# Nanobody substitutions against a cyanophage beta-barrel protein

The target was a cyanophage outer membrane protein-like beta-barrel domain-containing protein.

Target sequence: MIKVLAVAVSGVLAGSAAWAGPYVNVENNAGYSGGDYLGATTDFHVGFEGAQDVYSYYVQGGPAYSSPQGEDGEFELSGKIGGNVQATDQFGVYGELSFITADEDPSVGSKIGVKYSF

Starting nanobody, numbered sequentially along the chain: QVQLQESGGGLVQPGGSLRLSCAASGSDFEKYLFGWYRQAPGKQREQVATINTAGYTGYADSVKGRFTISRDNAKNTVYLQMNSLKPEDTAVYYCNAILVRGPGDFDNSWGQGTQVTVSS

Folding the sequences together gives this model.
């Protein structure tokens, strides 16, 4: 499954990736509820990003250190792919798919949104 | 949002050189991808060169070996060095900046353009 996902992501971006470039990204995402800390995930990713005309995209993945509140941290694998389309000068549409591994099944997330710029 | 101002365009003879500059105002310059695009009369706008956040570059086949994109994060400026210019390079050249990280944290800004004319 992870191999199939990585191949599919690479295949989708290969057609528009002639001028795409690599990058690295280290990011900590912490969670809180009512001010109470819930835990954090630190991603250590390599990725590719590119833009053409009104389109932009990114794909990244790598190790993730997951440290839930009150538990020992563990290393997982995580990744995400996302993109944006600037439909007009003021209106953009974006989406992202993401995953992080876990004991049984990976957690998968998706986001779709719009942004109006005044 | 980043605001972009191009400069450096003008009239040049075939075989000549020009250097375009794109000054960016706003925060987070280092997080943007930049590109140069051009549009000739009656034609669609085409991508000429791109540079990502890590400095990795890409070029259209028609300009490879003649044009060089670069960025100076200290001066918040992107450059397009154009050498061995041809009449076919005549166009309005636009600077484009795109922030691509994270949902809802994106920006796609364009400059007003600078005219480049290659004519004998």
């Amino acid at each position: 499954m992870i191999k199939v996902l990585a191949v599919a992501v690479s295949g989708v971006l290969a057609g528009s990736a002639a001028w795409a470039g690599p990058y690295v990204n280290v990011e900590n995402n912490a969670g809180y509820s009512g001010g109470d800390y819930l835990g954090a995930t630190t991603d250590f990713h390599v990725g590719f990003e590119g833009a053409q005309d009104v389109y932009s995209y990114y794909v990244q993945g790598g190790p993730a250190y997951s440290s839930p509140q009150g538990e020992d941290g563990e290393f997982e694998l995580s990744g995400k792919i996302g993109g944006n389309v600037q439909a007009t000068d003021q209106f953009g549409v974006y989406g992202e798919l993401s995953f992080i591994t876990a004991d049984e099944d990976p957690s998968v997330g998706s986001k779709i949104g719009v942004k109006y710029s005044f | 949002q980043v605001q972009l101002q191009e400069s450096g365009g003008g009239l040049v003879q075939p075989g000549g050189s020009l250097r375009l500059s794109c000054a960016a105002s706003g925060s987070d310059f280092e997080k943007y991808l930049f590109g140069w695009y051009r549009q000739a009369p009656g034609k669609q706008r085409e991508q000429v060169a791109t540079i990502n956040t890590a400095g990795y570059t890409g070029y259209a086949d028609s300009v490879k070996g003649r044009f060089t994109i670069s960025r100076d994060n200290a001066k918040n400026t992107v450059y397009l060095q154009m050498n061995s210019l041809k009449p076919e390079d005549t166009a309005v050249y636009y600077c484009n900046a795109i922030l691509v990280r994270g949902p809802g944290d994106f920006d796609n800004s364009w400059g007003q353009g600078t005219q480049v004319t290659v004519s004998s």

All structures and outcomes here are a model's predictions, plausible but never measured.

## Trial 1

We begin in the binder's CDR3 with Phe106Ile, which was predicted to be harmful. The phenylalanine had rested against target Asn84, Gln86, Gly92 and Lys115, and its backbone had hydrogen-bonded to Lys115. The smaller, branched isoleucine may have covered that patch less well here, but the variant had no reliable placement to inspect.

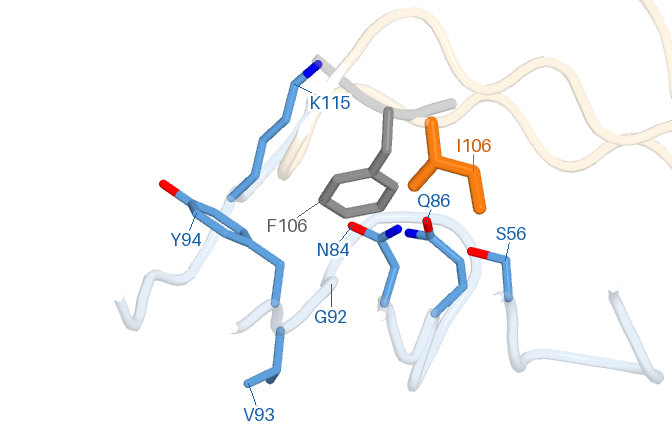
Phe106Ile near target Asn84, Gln86, Gly92 and Lys115, with the old side chain gray, the new one orange and target residues blue. Only one of the repeated predictions is pictured each time, with dashes for its possible hydrogen bonds; only those that persist from model to model count as bonds in the text.

## Trial 2

Leu33Asp, Thr53Val, Val100Ile and Phe106Leu together came out behind in the prediction, with no dependable binding geometry. Look at target Glu49: binder Leu33, in CDR1, had lain against it, and Thr53, in CDR2, had hydrogen-bonded to it. Aspartate could repel that glutamate, and valine lacks threonine's hydroxyl, though neither was tested alone.

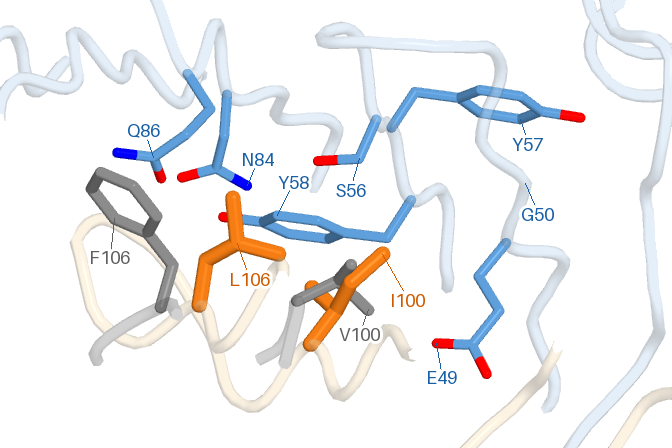
Phe106Leu and Val100Ile with target Ser56, Tyr58, Asn84 and Gln86.

## Trial 3

With Leu33Gln, Thr53Asp, Gly104Ile and Phe106Trp, predicted binding was weaker. The model could not place this variant with confidence. Binder Gly104 had made a backbone hydrogen bond to target Lys115, which added bulk at 104 and 106 might have disturbed. An aspartate at 53, facing target Glu49, was another suspect.

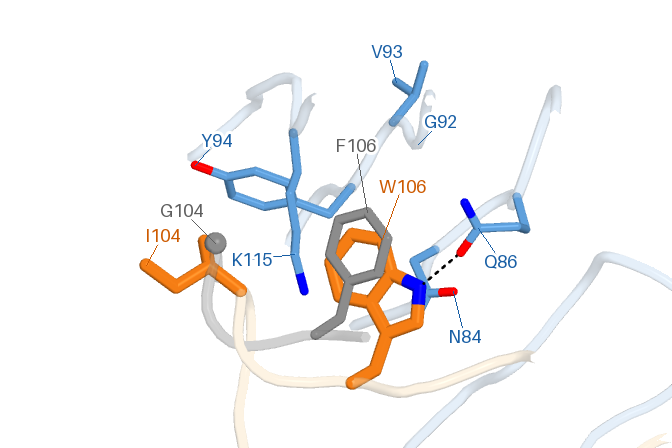
Phe106Trp and Gly104Ile near target Asn84, Tyr94 and Lys115.

## Trial 4

Leu33Asn on its own was predicted to be deleterious, and the complex was again uncertain. Leucine had covered target Glu49 and Gly50. Asparagine is similar in size but polar, so it may have been partly buried without suitable hydrogen-bond partners.

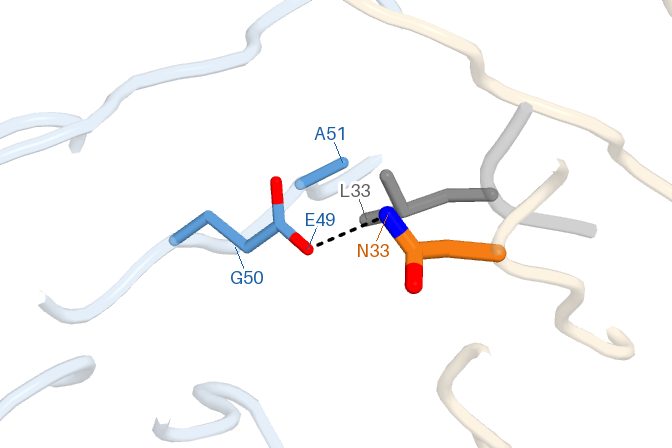
Leu33Asn beside target Glu49, Gly50 and Ala51.

## Trial 5

Asn52Trp, Pro103Leu, Phe106Asp and Asn108Ser made predicted binding much weaker, leaving no trustworthy arrangement. Consider what was replaced. Binder Asn52 had hydrogen-bonded to the backbone of target Gly21 and Pro22, a job that a bulky tryptophan would struggle to copy. Binder Pro103 had touched target Tyr94 and Glu96, while Phe106 and Asn108 had both touched target Gln86. Any of these changes could have contributed.

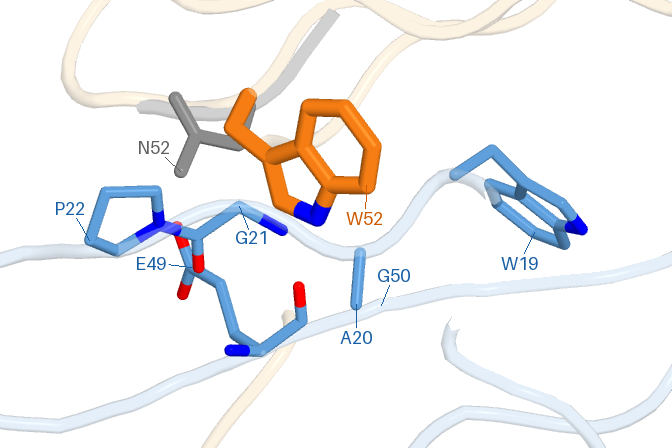
Asn52Trp, laid onto the earlier design's pose, near target Gly21, Pro22 and Glu49.

## Trial 6

Leu33Phe came out behind in the prediction. It kept the position hydrophobic, so polarity could not explain every loss here. Perhaps the ring was too large for leucine's space against target Glu49 and Gly50, although the modelled complex was too uncertain to show it.

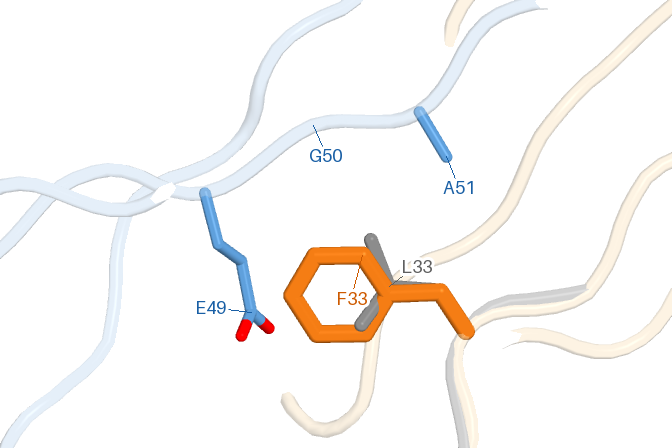
Phe33 replacing Leu33, laid onto the earlier design's pose, beside target Glu49, Gly50 and Ala51.

## Trial 7

The combination of Thr50Asn, Thr53Arg, Arg101Glu and Asn108Ile was predicted to be harmful. Binder Arg101 had formed a salt bridge with target Glu49, so reversing its charge was a plausible cause. But the other substitutions also altered residues touching target Trp19, Glu49 and Gln86, and no clear binding geometry emerged to separate them.

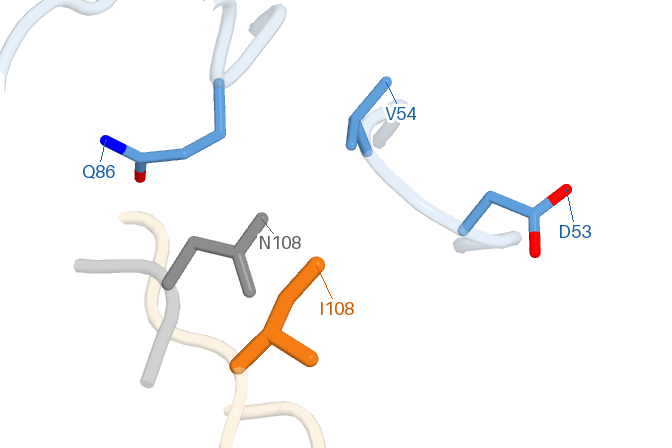
Asn108Ile near target Asp53, Val54 and Gln86.

## Trial 8

Val100Ile and Phe106Leu, both in CDR3, made predicted binding stronger. With one more carbon, isoleucine kept valine's contact with target Ser56 and also reached Tyr58. Leucine gave up target Gln86 but retained Asn84, Gly92 and the backbone hydrogen bond to Lys115. The longer reach may have helped, though neither substitution was isolated. Both entered the working design.

Remember that trial 2 contained this same pair, which points to Leu33Asp, Thr53Val or both as the trouble there.

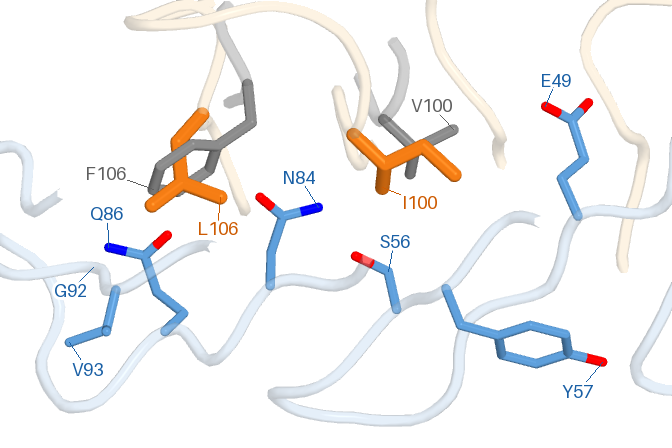
Phe106Leu and Val100Ile near target Ser56, Asn84, Gln86 and Gly92.

## Trial 9

Thr50Phe, in CDR2, came out far ahead in the prediction. In the working design, threonine had no consistent contact with the target, whereas phenylalanine lay against target Trp19, Ala20 and Gly50. A large nonpolar ring probably suited this patch of one aromatic and two very small residues. Binder Asn52 also gained a hydrogen bond to target Glu49, while binder Gln47 lost one to the backbone of target Ala51. Phe50 was carried forward.

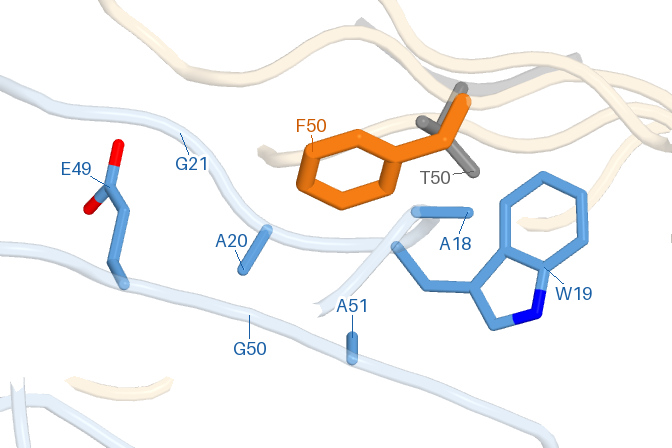
Thr50Phe with target Trp19, Ala20 and Gly50.

## Trial 10

Leu33Asp, Thr53Asp, Asp105Leu and Asn108Asp were predicted to be strongly deleterious, and the binder's placement became unreliable. Notice the charges. Two new aspartates replaced residues touching target Glu49, and a third replaced an asparagine hydrogen-bonded to the backbone of target Asp53. Repulsion was a reasonable guess. Binder Asp105 had made no lasting contact, so its part was unclear.

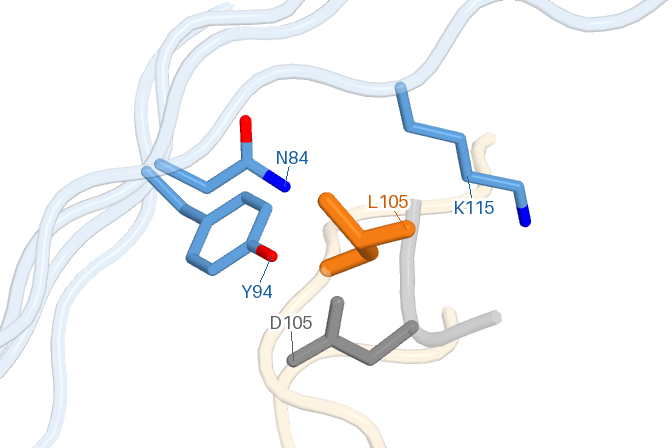
Asp105Leu near target Asn84, Tyr94 and Lys115.

## Trial 11

With Thr53Lys, predicted binding was weaker. Lysine did form a salt bridge with target Glu49, but it displaced threonine's side-chain and backbone hydrogen bonds to that residue. Next door, binder Asn52 lost hydrogen bonds to target Glu49 and the Gly21 backbone. New contacts from binder Tyr56 and Gly104 apparently did not compensate. The compact hydrogen-bond network seemed to be worth more than an extra charge pair.

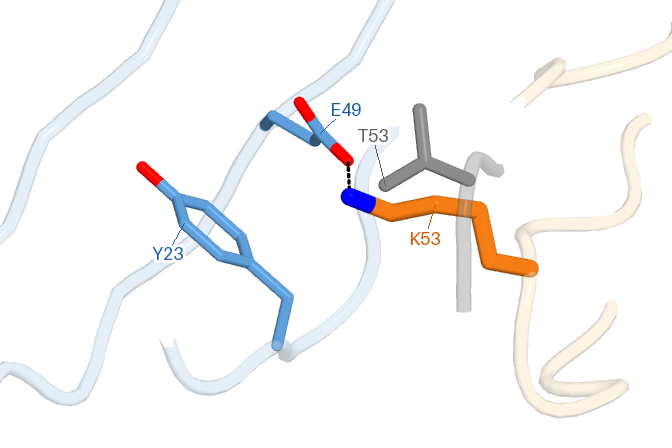
Thr53Lys beside target Tyr23 and Glu49.

## Trial 12

Phe50His fell far behind in the prediction. Histidine still touched target Trp19, but no longer Ala20 or Gly50. Binder Asn52 lost its hydrogen bond to target Glu49, and binder Ala60 lost touch with Trp19. So an aromatic ring alone did not seem sufficient: phenylalanine's greater size and nonpolar face probably mattered.

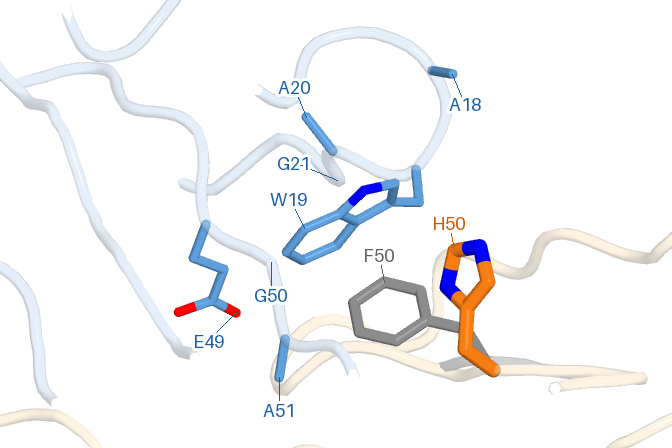
Phe50His with target Trp19, Ala20 and Gly50.

## Trial 13

Leu106Glu was predicted to be neutral, and the working design kept leucine. Glutamate shed the packing against target Asn84, Gly92 and Lys115, yet still touched Tyr94 and kept the backbone hydrogen bond to Lys115. In this background, that bond may have mattered more than the identity of the side chain.

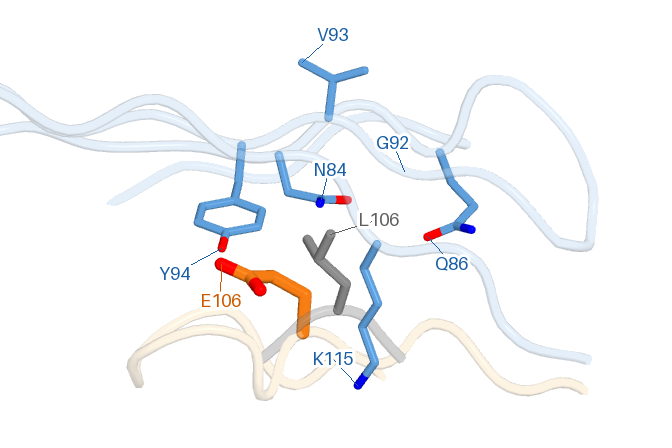
Leu106Glu near target Asn84, Gly92, Tyr94 and Lys115.

## Trial 14

Leu33Tyr made predicted binding much weaker, with no credible placement on the target. Like phenylalanine earlier, tyrosine put a ring where leucine had met target Glu49 and Gly50. Together, the two results suggested that room was limited.

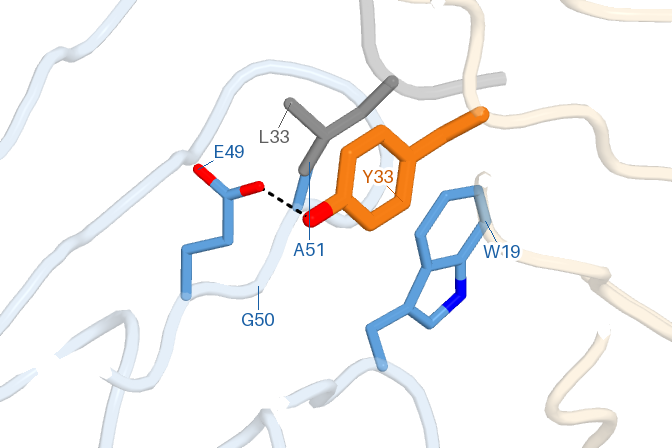
Leu33Tyr near target Trp19, Glu49 and Gly50.

## Trial 15

Ile98Val, in CDR3, was predicted to be beneficial and joined the working design. Both side chains touched target Ala51, so the contacts did not explain the gain. Removing one carbon may simply have eased a close fit.

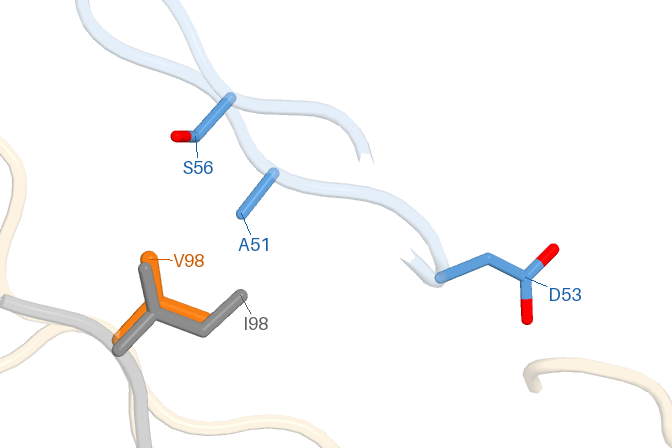
Ile98Val near target Ala51, Asp53 and Ser56.

## Trial 16

Tyr56Phe, Gly58Ala, Gly104Pro and Leu106Ile together came out ahead in the prediction, and all four were kept. In CDR2, phenylalanine preserved the contact with target Pro22, and alanine's methyl settled against target Trp19, which glycine had only grazed. In CDR3, proline added contact with target Tyr94 and may have stiffened the loop. Isoleucine kept Tyr94 and traded target Asn84 for Lys115. Both CDR3 residues retained their backbone hydrogen bonds to Lys115.

No single substitution could take the credit. Recall that isoleucine at 106 had been unfavorable in trial 1, so its effect may have depended on the surrounding sequence.

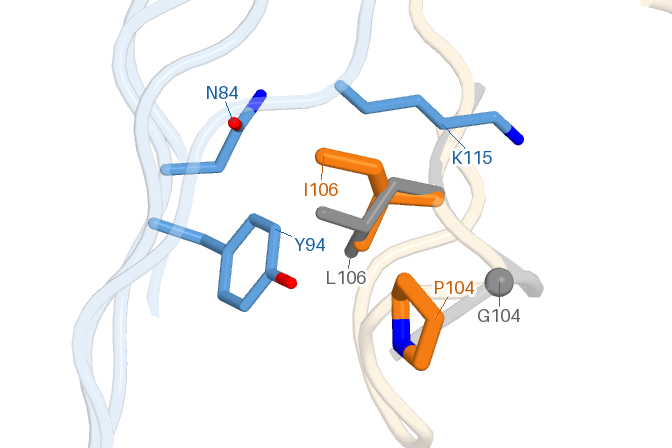
Leu106Ile and Gly104Pro with target Asn84, Tyr94 and Lys115.

## Trial 17

Arg101Gln with Ile106Leu was predicted to be harmful. Glutamine kept target Tyr58 and found a hydrogen bond to Lys80, but lost arginine's contact with Tyr23 and its salt bridge to Glu49. Leucine shifted its packing from target Lys115 to Asn84, and binder Pro104 lost target Tyr94. Since leucine had served in earlier working designs, the missing arginine was the likelier cause, though this was not isolated.

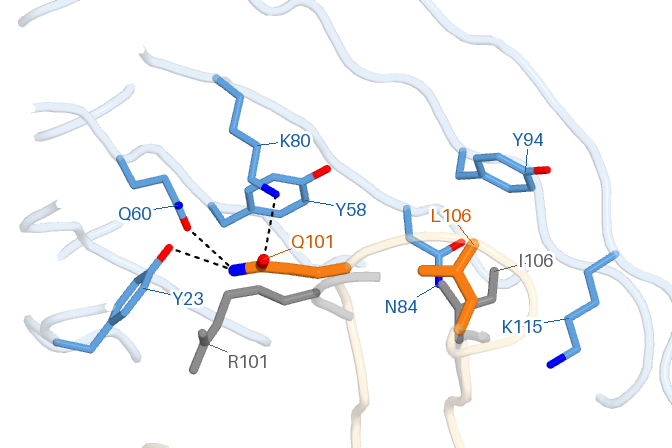
Arg101Gln and Ile106Leu near target Tyr23, Tyr58, Lys80, Asn84 and Lys115.

## Trial 18

Leu33Ala was predicted to be harmless, though no improvement, and leucine stayed. Alanine no longer held on to target Glu49 or Gly50. Meanwhile, binder Ile100 reached target Glu49 and made a backbone hydrogen bond to Asn84, which binder Ile106 also touched. Those adjustments may have offset the loss. The position apparently tolerated a small nonpolar residue better than a polar or aromatic one.

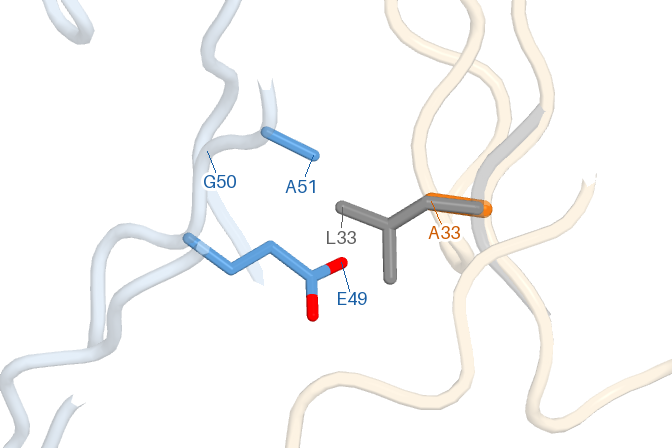
Leu33Ala beside target Glu49, Gly50 and Ala51.

## Trial 19

With Phe56Trp, Val98Ile, Pro103Arg and Asn108Ile, predicted binding was far weaker. Tryptophan added contact with target Gly21, but binder Asn52 lost its packing there and its hydrogen bond to target Glu49. Arginine only brushed target Tyr94, where proline had rested against both Tyr94 and Lys111. Isoleucine at 108 gained target Val54 but lost the hydrogen bond to the Asp53 backbone, and Val98Ile undid an earlier gain. The damage may well have been shared.

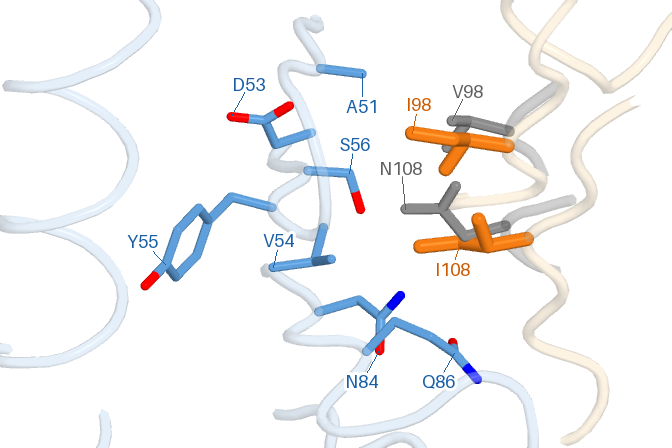
Asn108Ile and Val98Ile near target Ala51, Asp53, Val54 and Gln86.

## What the predictions favor

The best design was the one from trial 16, carrying Thr50Phe, Tyr56Phe, Gly58Ala, Ile98Val, Val100Ile, Gly104Pro and Phe106Ile. Its predicted binding was far stronger than that of the starting nanobody, and its interface was modelled with confidence.

Final sequence: QVQLQESGGGLVQPGGSLRLSCAASGSDFEKYLFGWYRQAPGKQREQVAFINTAGFTAYADSVKGRFTISRDNAKNTVYLQMNSLKPEDTAVYYCNAVLIRGPPDIDNSWGQGTQVTVSS

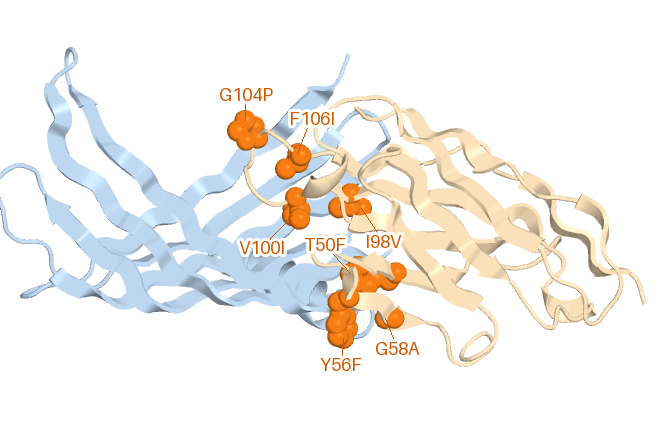
The whole final complex, with the target pale blue, the binder pale orange and side chains that differ from the start as orange spheres.

So what did this target want? First, the predictions favored nonpolar cover around target Trp19, Ala20 and Pro22. Phenylalanine at binder position 50 gave the largest gain, with Phe56 and Ala58 alongside it in the best design.

Second, they favored keeping the polar network around target Glu49: hydrogen bonds from binder Asn52 and Thr53, and a salt bridge from Arg101. Beside it, position 33 suited leucine or alanine.

Third, they favored a closely fitted CDR3, with valine at 98 against target Ala51 and isoleucine at 100 against target Ser56 and Tyr58. Binder Pro103, Pro104 and Ile106 covered target Tyr94, the latter two also making backbone hydrogen bonds to Lys115, though the side chain at 106 could vary. Binder Asn108 and framework Tyr37 and Arg45 supplied polar contacts to target Asp53.

The predictions argued against asparagine or aromatic rings at 33, histidine at 50 and lysine at 53. On the less direct evidence of combined substitutions, they also discouraged placing acidic side chains near target Glu49 or giving up binder Arg101.